The target was the sulfur carrier protein from Tatumella.

Target sequence: MQIKVNDNVISVESSCPVNRLLHTLSVAVQGTALAVNERIIPASEWAGYRLQENDDVVIFQVIAGG

Starting antibody Fv, numbered sequentially along each chain: VH: QVQLVQSGAEVKKPGASVKVSCKASGYGVDEHKVNWVRQAPGQGLEWMGWIDAKLGLLNYAQKVQGRVTMTADTSTSTAYMDLRSLRSDDTAVYYCARTASLGDAKFLDVWGQGTTVTVSS VL: DIVMTQTPLSLSVTPGQPASISCKSSQSVLDDNGNNQLYWYLQKPGQPPQLLIYKASERFSGVPDRFSGSGSGTDFTLKISRVEAEDVGIYYCMQNLLGHITFGQGTKVEIK

Co-folded model of the target and the binder:
């Protein structure tokens, strides 16, 4: 399936959980925040949150102020 | 032909900063993460962090957190590493290296030639 | 950080004889898909490192079959069945489990 991550279209497995997306992108979990369709998904929910076709994912980092 | 070409050697005093460039040729710098790895004289490899220019994401090694800034300019296909508040133990060869994937494997496949940074009083 | 510990740190080998290098990680480098995110690099004199082995045991393209990797979880071994002059350099194990890379200290291999 296709999703958008930080304005880039990428292909992932169907019903990909958020934690697996971060693994695929090699994104460090510490200091990372994530929104799906403008809703913040807490880190405690990442293993259970299943992405859908055309979801708009925004990954951002909160520890360096930038 | 894919390659990474780094800026030339630098000599700095303690307390100064250094900015090393890494130009990607044969591909766009935003197509792969760019890692920075340093090697002090006679020592092993030390990973400093990476930048993902496509996603706008950073990951810094804890040892250099607060002193390093990694950036990229996609229009010139060039990554940069800026290390501040230099100390004599920052004397090293600094490499850039891109992350490649082969299935689930993620490894450093293309390395720059290295940039020698010497920090001396 | 996952600490990678190599032994020995230096190895002097008669040409044609085998060599064996150990790498131990402070925590498992096995990912959720059952793959060991463990890599072996060779840094020849005056060169940047080059990949030899990925996923603990898979030879990278163009790497001679005298190189083999083994192990899982926290204990890994690189073997060179017959050391040649071109194998001289420093060997590093590397982990990349969670996008936060660490290297072993390196093992210098020389011909005596």
């Amino acid at each position: 399936m296709q999703i958008k991550v930080n304005d880039n279209v990428i292909s992932v497995e169907s019903s990909c959980p958020v934690n697996r997306l971060l693994h695929t992108l090699s994104v460090a979990v510490q200091g990372t925040a994530l929104a799906v369709n403008e809703r913040i998904i807490p880190a405690s929910e990442w293993a259970g949150y299943r992405l859908q076709e055309n979801d708009d994912v925004v990954i951002f980092q909160v520890i360096a102020g930038g | 032909q894919v390659q990474l070409v780094q800026s030339g050697a630098e000599v700095k005093k303690p307390g100064a900063s250094v900015k090393v460039s890494c130009k990607a040729s044969g591909y766009g710098v935003d197509e792969h993460k760019v890692n920075w790895v340093r090697q002090a004289p006679g020592q092993g490899l030390e990973w400093m962090g990476w930048i993902d220019a496509k996603l706008g994401l950073l990951n810094y090694a804890q040892k250099v957190q607060g002193r390093v800034t990694m950036t990229a300019d996609t229009s010139t296909s060039t990554a940069y590493m800026d290390l501040r508040s230099l100390r004599s133990d920052d004397t090293a060869v600094y490499y850039c290296a891109r992350t490649a994937s082969l299935g689930d494997a993620k490894f450093l496949d293309v390395w720059g030639q290295g940039t020698t940074v010497t920090v001396s009083s | 950080d996952i600490v990678m510990t190599q032994t020995p740190l230096s190895l002097s080998v008669t040409p044609g004889q085998p060599a064996s290098i150990s790498c131990k990680s402070s925590q498992s480098v096995l990912d959720d898909n059952g793959n060991n995110q463990l890599y072996w690099y060779l840094q020849k004199p005056g060169q940047p490192p080059q990949l030899l082995i990925y996923k603990a045991s898979e030879r990278f393209s163009g790497v001679p079959d005298r190189f083999s990797g083994s192990g899982s979880g926290t204990d890994f071994t690189l073997k060179i069945s017959r050391v040649e002059a071109e194998d001289v350099g420093i060997y590093y194990c590397m982990q990349n489990l969670l996008g936060h890379i660490t290297f072993g200290q390196g093992t210098k291999v020389e011909i005596k």

Every structure described here was computed, and every statement about binding was inferred from those predictions without any measurement.

The first round combined VL N33Q in CDR-L1 with VL L98E in CDR-L3. The asparagine had no steady contact with the target, and the leucine only grazed target V27 and A28. The pair amounted to a predicted gain for binding, and the variant became the parent sequence, on which further edits were made and against which they were judged. VL Q33 lay against target R20, which also formed a salt bridge with VH D104, while VL E98 only brushed target S26, V27 and A28. VH W50 and L57 lost contact with target V27. Closer engagement of R20 may have explained the gain, although neither edit was tested alone.

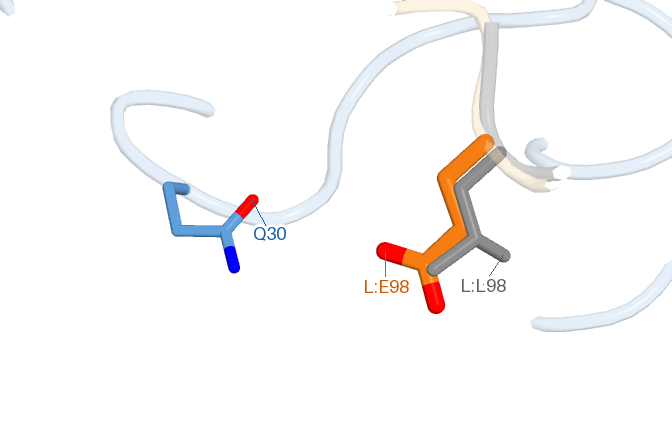
VL L98E is shown near target Q30, with the old side chain in gray, the new one in orange and the target in blue. These views use one predicted model apiece and draw its polar contacts as dashes; only those that persist from model to model count as bonds in the text.

The second round introduced VH L55Q in CDR-H2, where the leucine had rested against target V5 and L25 and made a backbone hydrogen bond to target N6. The model expected binding to fall steeply, and the leucine was kept. The variant could not be placed reliably on the target. A polar amide was probably a poor partner for the two hydrophobic side chains that leucine had covered.

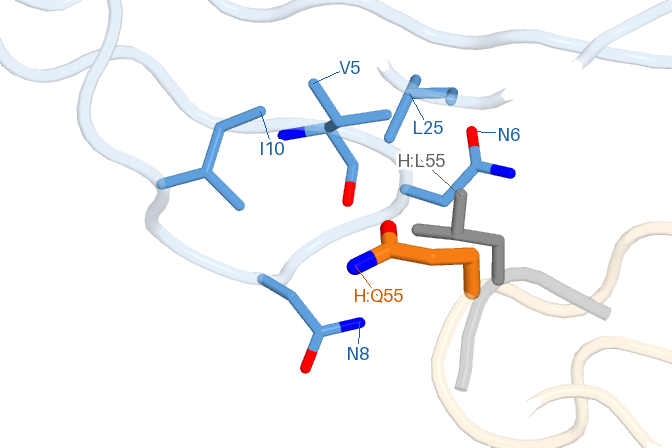
VH L55Q is shown with target V5, N6, N8, I10 and L25.

In the third round, VH L57S replaced another CDR-H2 leucine, which had touched target I59 and Q61. This variant was predicted to bind far less tightly than the parent sequence and was set aside. No dependable bound arrangement emerged. Serine, being small and polar, presumably could not supply the nonpolar surface that leucine had presented to this target strand.

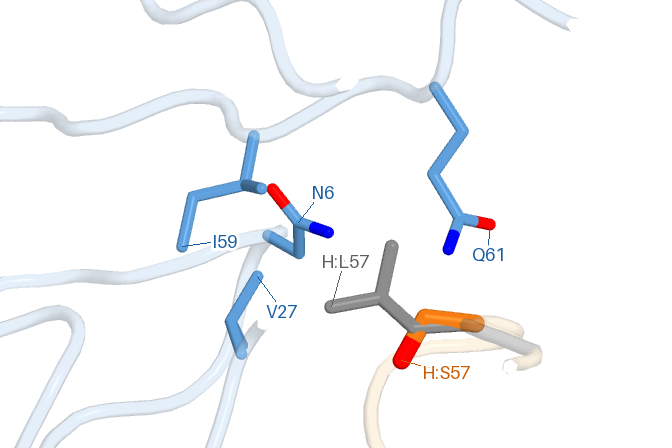
VH L57S is shown laid onto the pose of the parent sequence, beside target N6, V27, I59 and Q61.

The fourth round tested VH L58Q at the adjacent position, whose backbone had formed a hydrogen bond to target Q61. The edit left the modelled interaction about as strong as before and was not carried forward. Glutamine preserved the bond, and VH W50 regained contact with target V27. The tolerance was consistent with a contact made through the main chain, which either residue could provide.

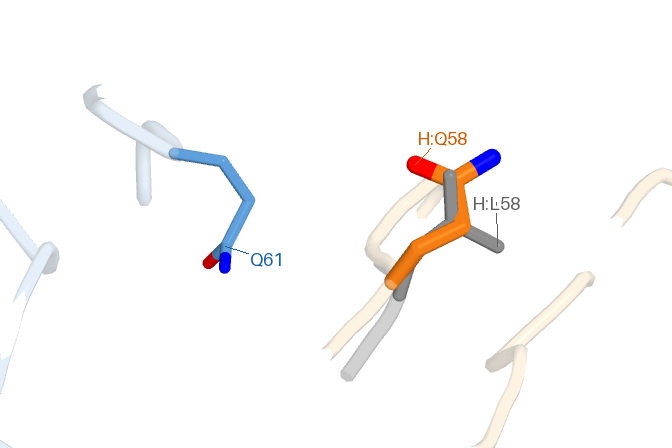
VH L58Q is shown next to target Q61.

The fifth round made VL D32K in CDR-L1, where the aspartate of the parent sequence formed a salt bridge with target R20. The computed hold on the target became much looser, and the edit was dropped. The prediction did not settle on a trustworthy complex. Reversing the charge had probably turned an attraction to the arginine into a repulsion.

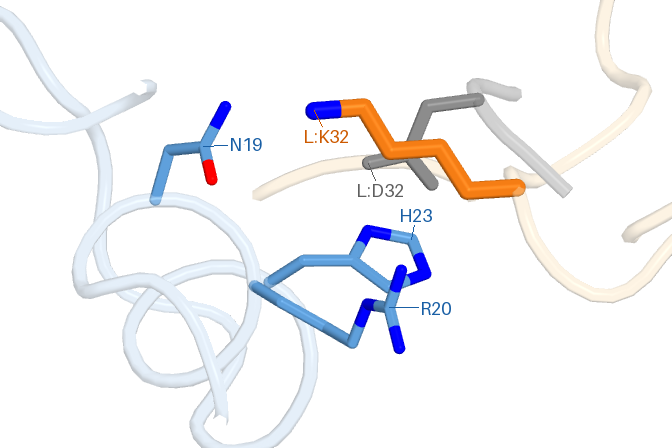
VL D32K is shown with target N19, R20 and H23.

The sixth round, VH L57M, returned to the leucine that lay against target I59 and Q61. The result was a decrease in predicted binding, so the parent sequence stood. Methionine kept both contacts and also reached target V27, so the contacts alone did not explain the loss. Its flexible, unbranched chain may have fitted less snugly than leucine or cost more to hold in place.

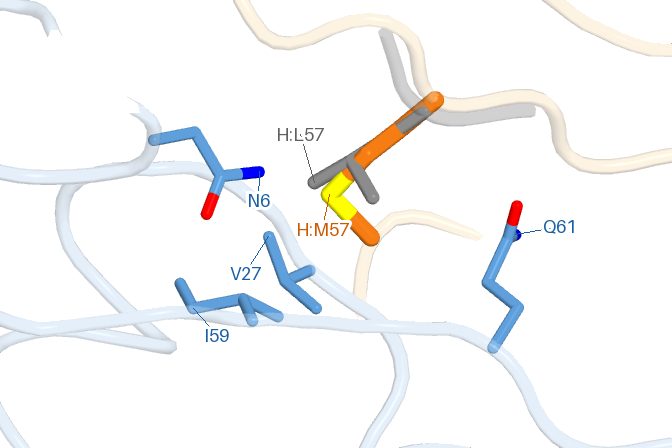
VH L57M is shown among target N6, V27, I59 and Q61.

In the seventh round, VL L97I altered a CDR-L3 leucine that only skimmed target H23. The edit was of little consequence for predicted binding and was not retained. Isoleucine made the same marginal contact, suggesting that the branching of the side chain mattered little at this edge of the interface.

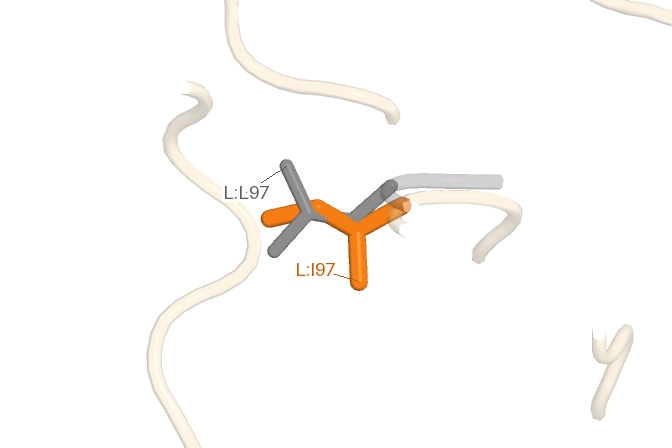
VL L97I is shown with no target residue close enough to be drawn.

The eighth round paired VL D31Y with VL D32T. The first aspartate had touched and hydrogen-bonded to target H23, and the second had formed the salt bridge with target R20. The model expected binding to hold roughly steady, and neither edit was adopted. Tyrosine rested on H23 without the hydrogen bond, threonine made no lasting contact, and both VH D104 and VL Q33 lost their contacts with R20. Aromatic packing may have offset these losses. The comparison with VL D32K also suggested that a positive charge at this position did more harm than the mere absence of the salt bridge, although the accompanying tyrosine left this uncertain.

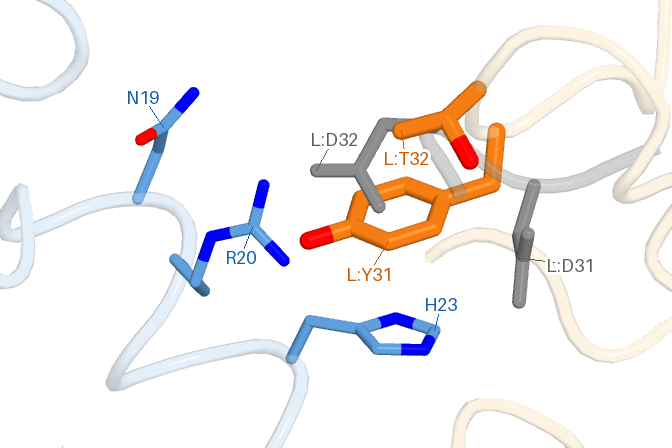
VL D31Y and VL D32T are shown with target N19, R20 and H23.

The ninth round introduced VL L97F, placing an aromatic ring where leucine had grazed target H23. The variant was predicted to bind about as tightly as the parent sequence, which was kept. Phenylalanine found no steady partner on the target. As with isoleucine, the side chain probably lay too far from the binding surface to contribute much.

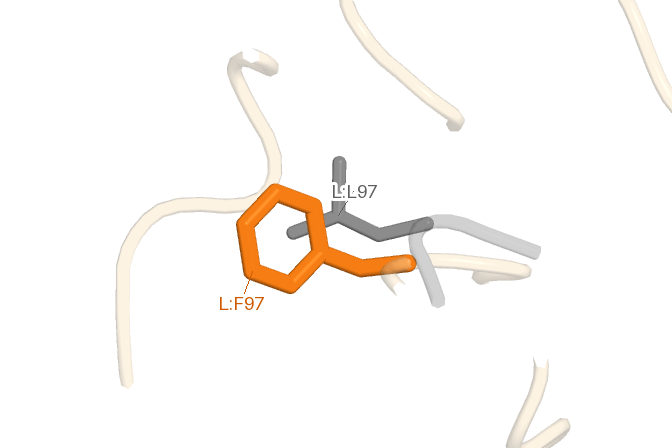
VL L97F is shown without target residues, none being near enough to draw.

The tenth round made VH K106H in CDR-H3, where the lysine had leaned on target T24. This edit strengthened the modelled interaction and was incorporated into the parent sequence. Histidine formed a hydrogen bond to the backbone of target H23 and packed against target S26. Elsewhere, VH L57 regained target V27, while VH L55 lost contact with target V5. The compact ring may have suited the end of this target helix by combining packing with a hydrogen bond from a less mobile side chain.

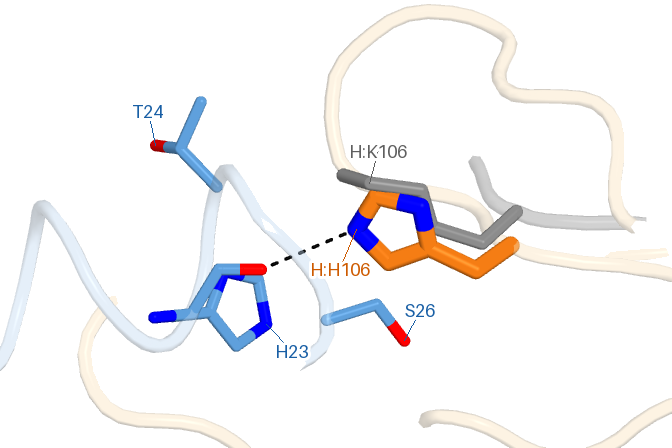
VH K106H is shown with target H23, T24 and S26.

The eleventh round combined VH L58W with VH H106Q. The leucine had supplied a backbone hydrogen bond to target Q61, and the histidine had engaged target S26 and the backbone of target H23. The predicted hold on the target was far looser, and both edits were discarded. Tryptophan kept the backbone bond and added packing against Q61. Glutamine hydrogen-bonded to S26 but not to the H23 backbone, and VL D31 also lost its hydrogen bond to H23. Poorer anchoring of H23 was a plausible cause, but a penalty from the bulky tryptophan could not be excluded.

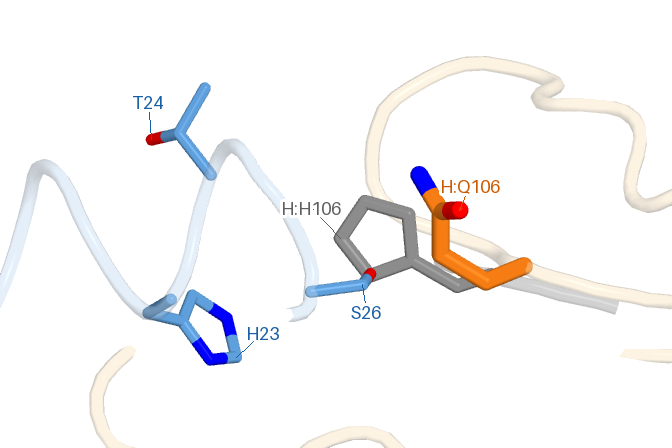
VH H106Q is shown beside target H23, T24 and S26.

In the twelfth round, VH L57Q replaced the leucine that by then touched target V27, I59 and Q61. The calculation returned a decrease in binding, and leucine was retained. Glutamine contacted only Q61, although VH W50 and N59 both came to rest on target A28. Those additions apparently did not compensate for the loss of hydrophobic packing against V27 and I59.

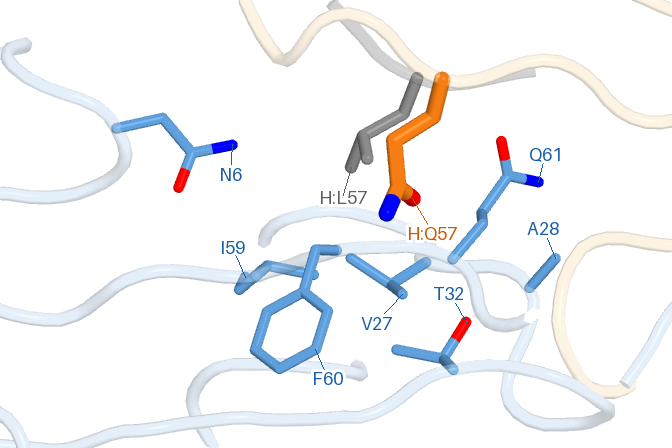
VH L57Q is shown with nearby target residues, including V27, A28, I59 and Q61.

The thirteenth round joined VH W50K in CDR-H2 to VL Q33E. In the parent sequence, the tryptophan lay against target V27 and the glutamine against target R20. Together the edits represented a loss for predicted binding, and neither was kept. Lysine hydrogen-bonded to the backbone of target S26, and VH N59 touched target A28. Glutamate formed a salt bridge with R20, but VH D104 lost its own. The variant thus seemed to have given up aromatic packing while merely exchanging one salt bridge for another, though the share of each edit remained unknown.

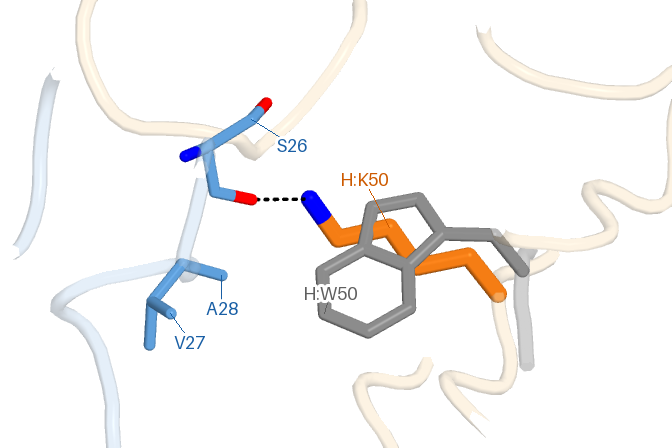
VH W50K is shown with target S26, V27 and A28.

The fourteenth round tested VH L57T, again at the leucine contacting target V27, I59 and Q61. Binding was expected to fall sharply, and the parent sequence was left unchanged. The model gave no reliable placement for the variant. Like serine, threonine was probably too short and polar to span this patch, whereas the longer methionine and glutamine had served as partial substitutes.

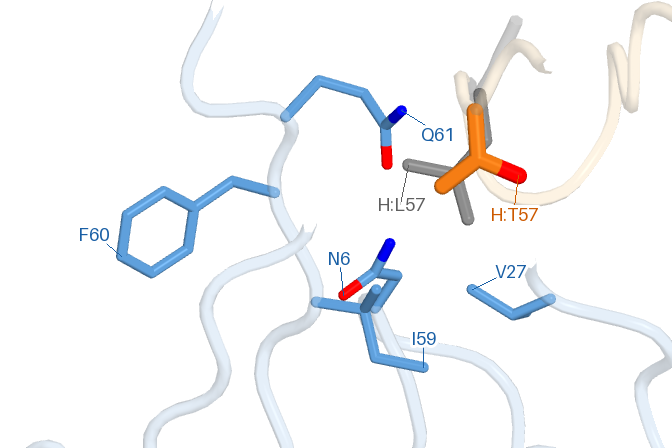
VH L57T is shown with target N6, V27, I59, F60 and Q61.

The fifteenth round combined VH L55H with VH L58A, at leucines whose backbones hydrogen-bonded to target N6 and Q61, respectively. The variant was predicted to bind much less tightly than the parent sequence and was not pursued. Its position on the target was too uncertain for contacts to be assigned. Because glutamine had been tolerated at VH 58 but not at VH 55, the polar histidine was the likelier cause, although alanine was never tested separately.

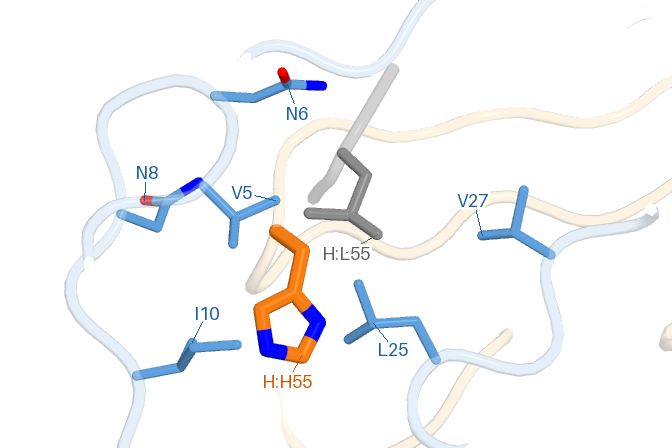
VH L55H is shown among target V5, N6, N8, I10, L25 and V27.

The sixteenth round introduced VL Q33F, replacing the glutamine that rested on target R20. The edit strengthened the predicted interaction and was carried forward. Phenylalanine packed against target N19, R20 and H23, and VH N59 gained contact with target A28. The broad ring probably covered this face of the helix more fully than the smaller polar residues had.

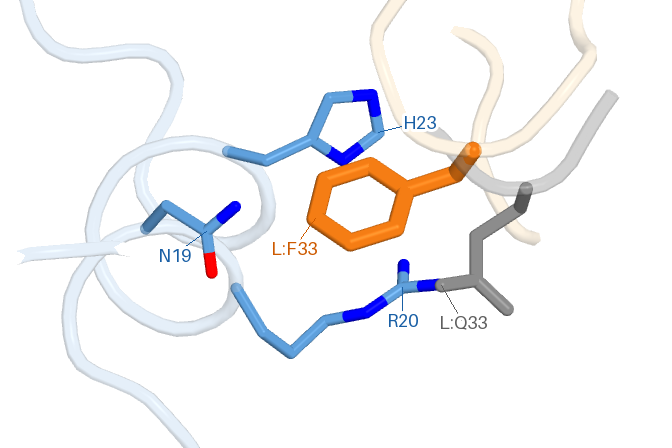
VL Q33F is shown with target N19, R20 and H23.

The best design overall differed from the start by VH K106H, VL N33F and VL L98E. It ranked far above the starting design in predicted binding, and its interface was modelled with confidence.

Final sequence: VH: QVQLVQSGAEVKKPGASVKVSCKASGYGVDEHKVNWVRQAPGQGLEWMGWIDAKLGLLNYAQKVQGRVTMTADTSTSTAYMDLRSLRSDDTAVYYCARTASLGDAHFLDVWGQGTTVTVSS VL: DIVMTQTPLSLSVTPGQPASISCKSSQSVLDDFGNNQLYWYLQKPGQPPQLLIYKASERFSGVPDRFSGSGSGTDFTLKISRVEAEDVGIYYCMQNLEGHITFGQGTKVEIK

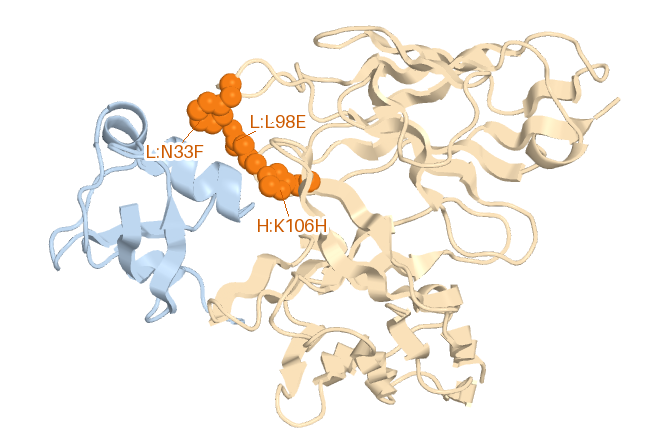
The whole final complex is shown with the target in pale blue, the binder in pale orange and the side chains that differ from the start as orange spheres.

Taken together, the predictions favored a binder that met the target's strands and neighboring hydrophobic residues with a largely nonpolar CDR-H2. Leucine was preferred at VH 55, against target V5 and L25, and at VH 57, against target V27, I59 and Q61. VH W50 also covered V27, though it was changed only as part of a pair. Backbone hydrogen bonds from VH 54, 55 and 58 to target N8, N6 and Q61 completed this surface. Along the target helix, the predictions favored histidine at VH 106 and phenylalanine at VL 33, accompanied by VH D104 pairing with target R20, VL D31 bonding to target H23 and the unvaried VH K33 bonding to the backbone of target L25. VL 97 tolerated other hydrophobic residues and VH 58 tolerated glutamine, while the separate value of VL E98, which finally touched target V29, remained unresolved. The predictions disfavored polar residues at VH 55, every tested replacement of VH L57, especially the short polar ones, and a positive charge at VL 32 beside target R20.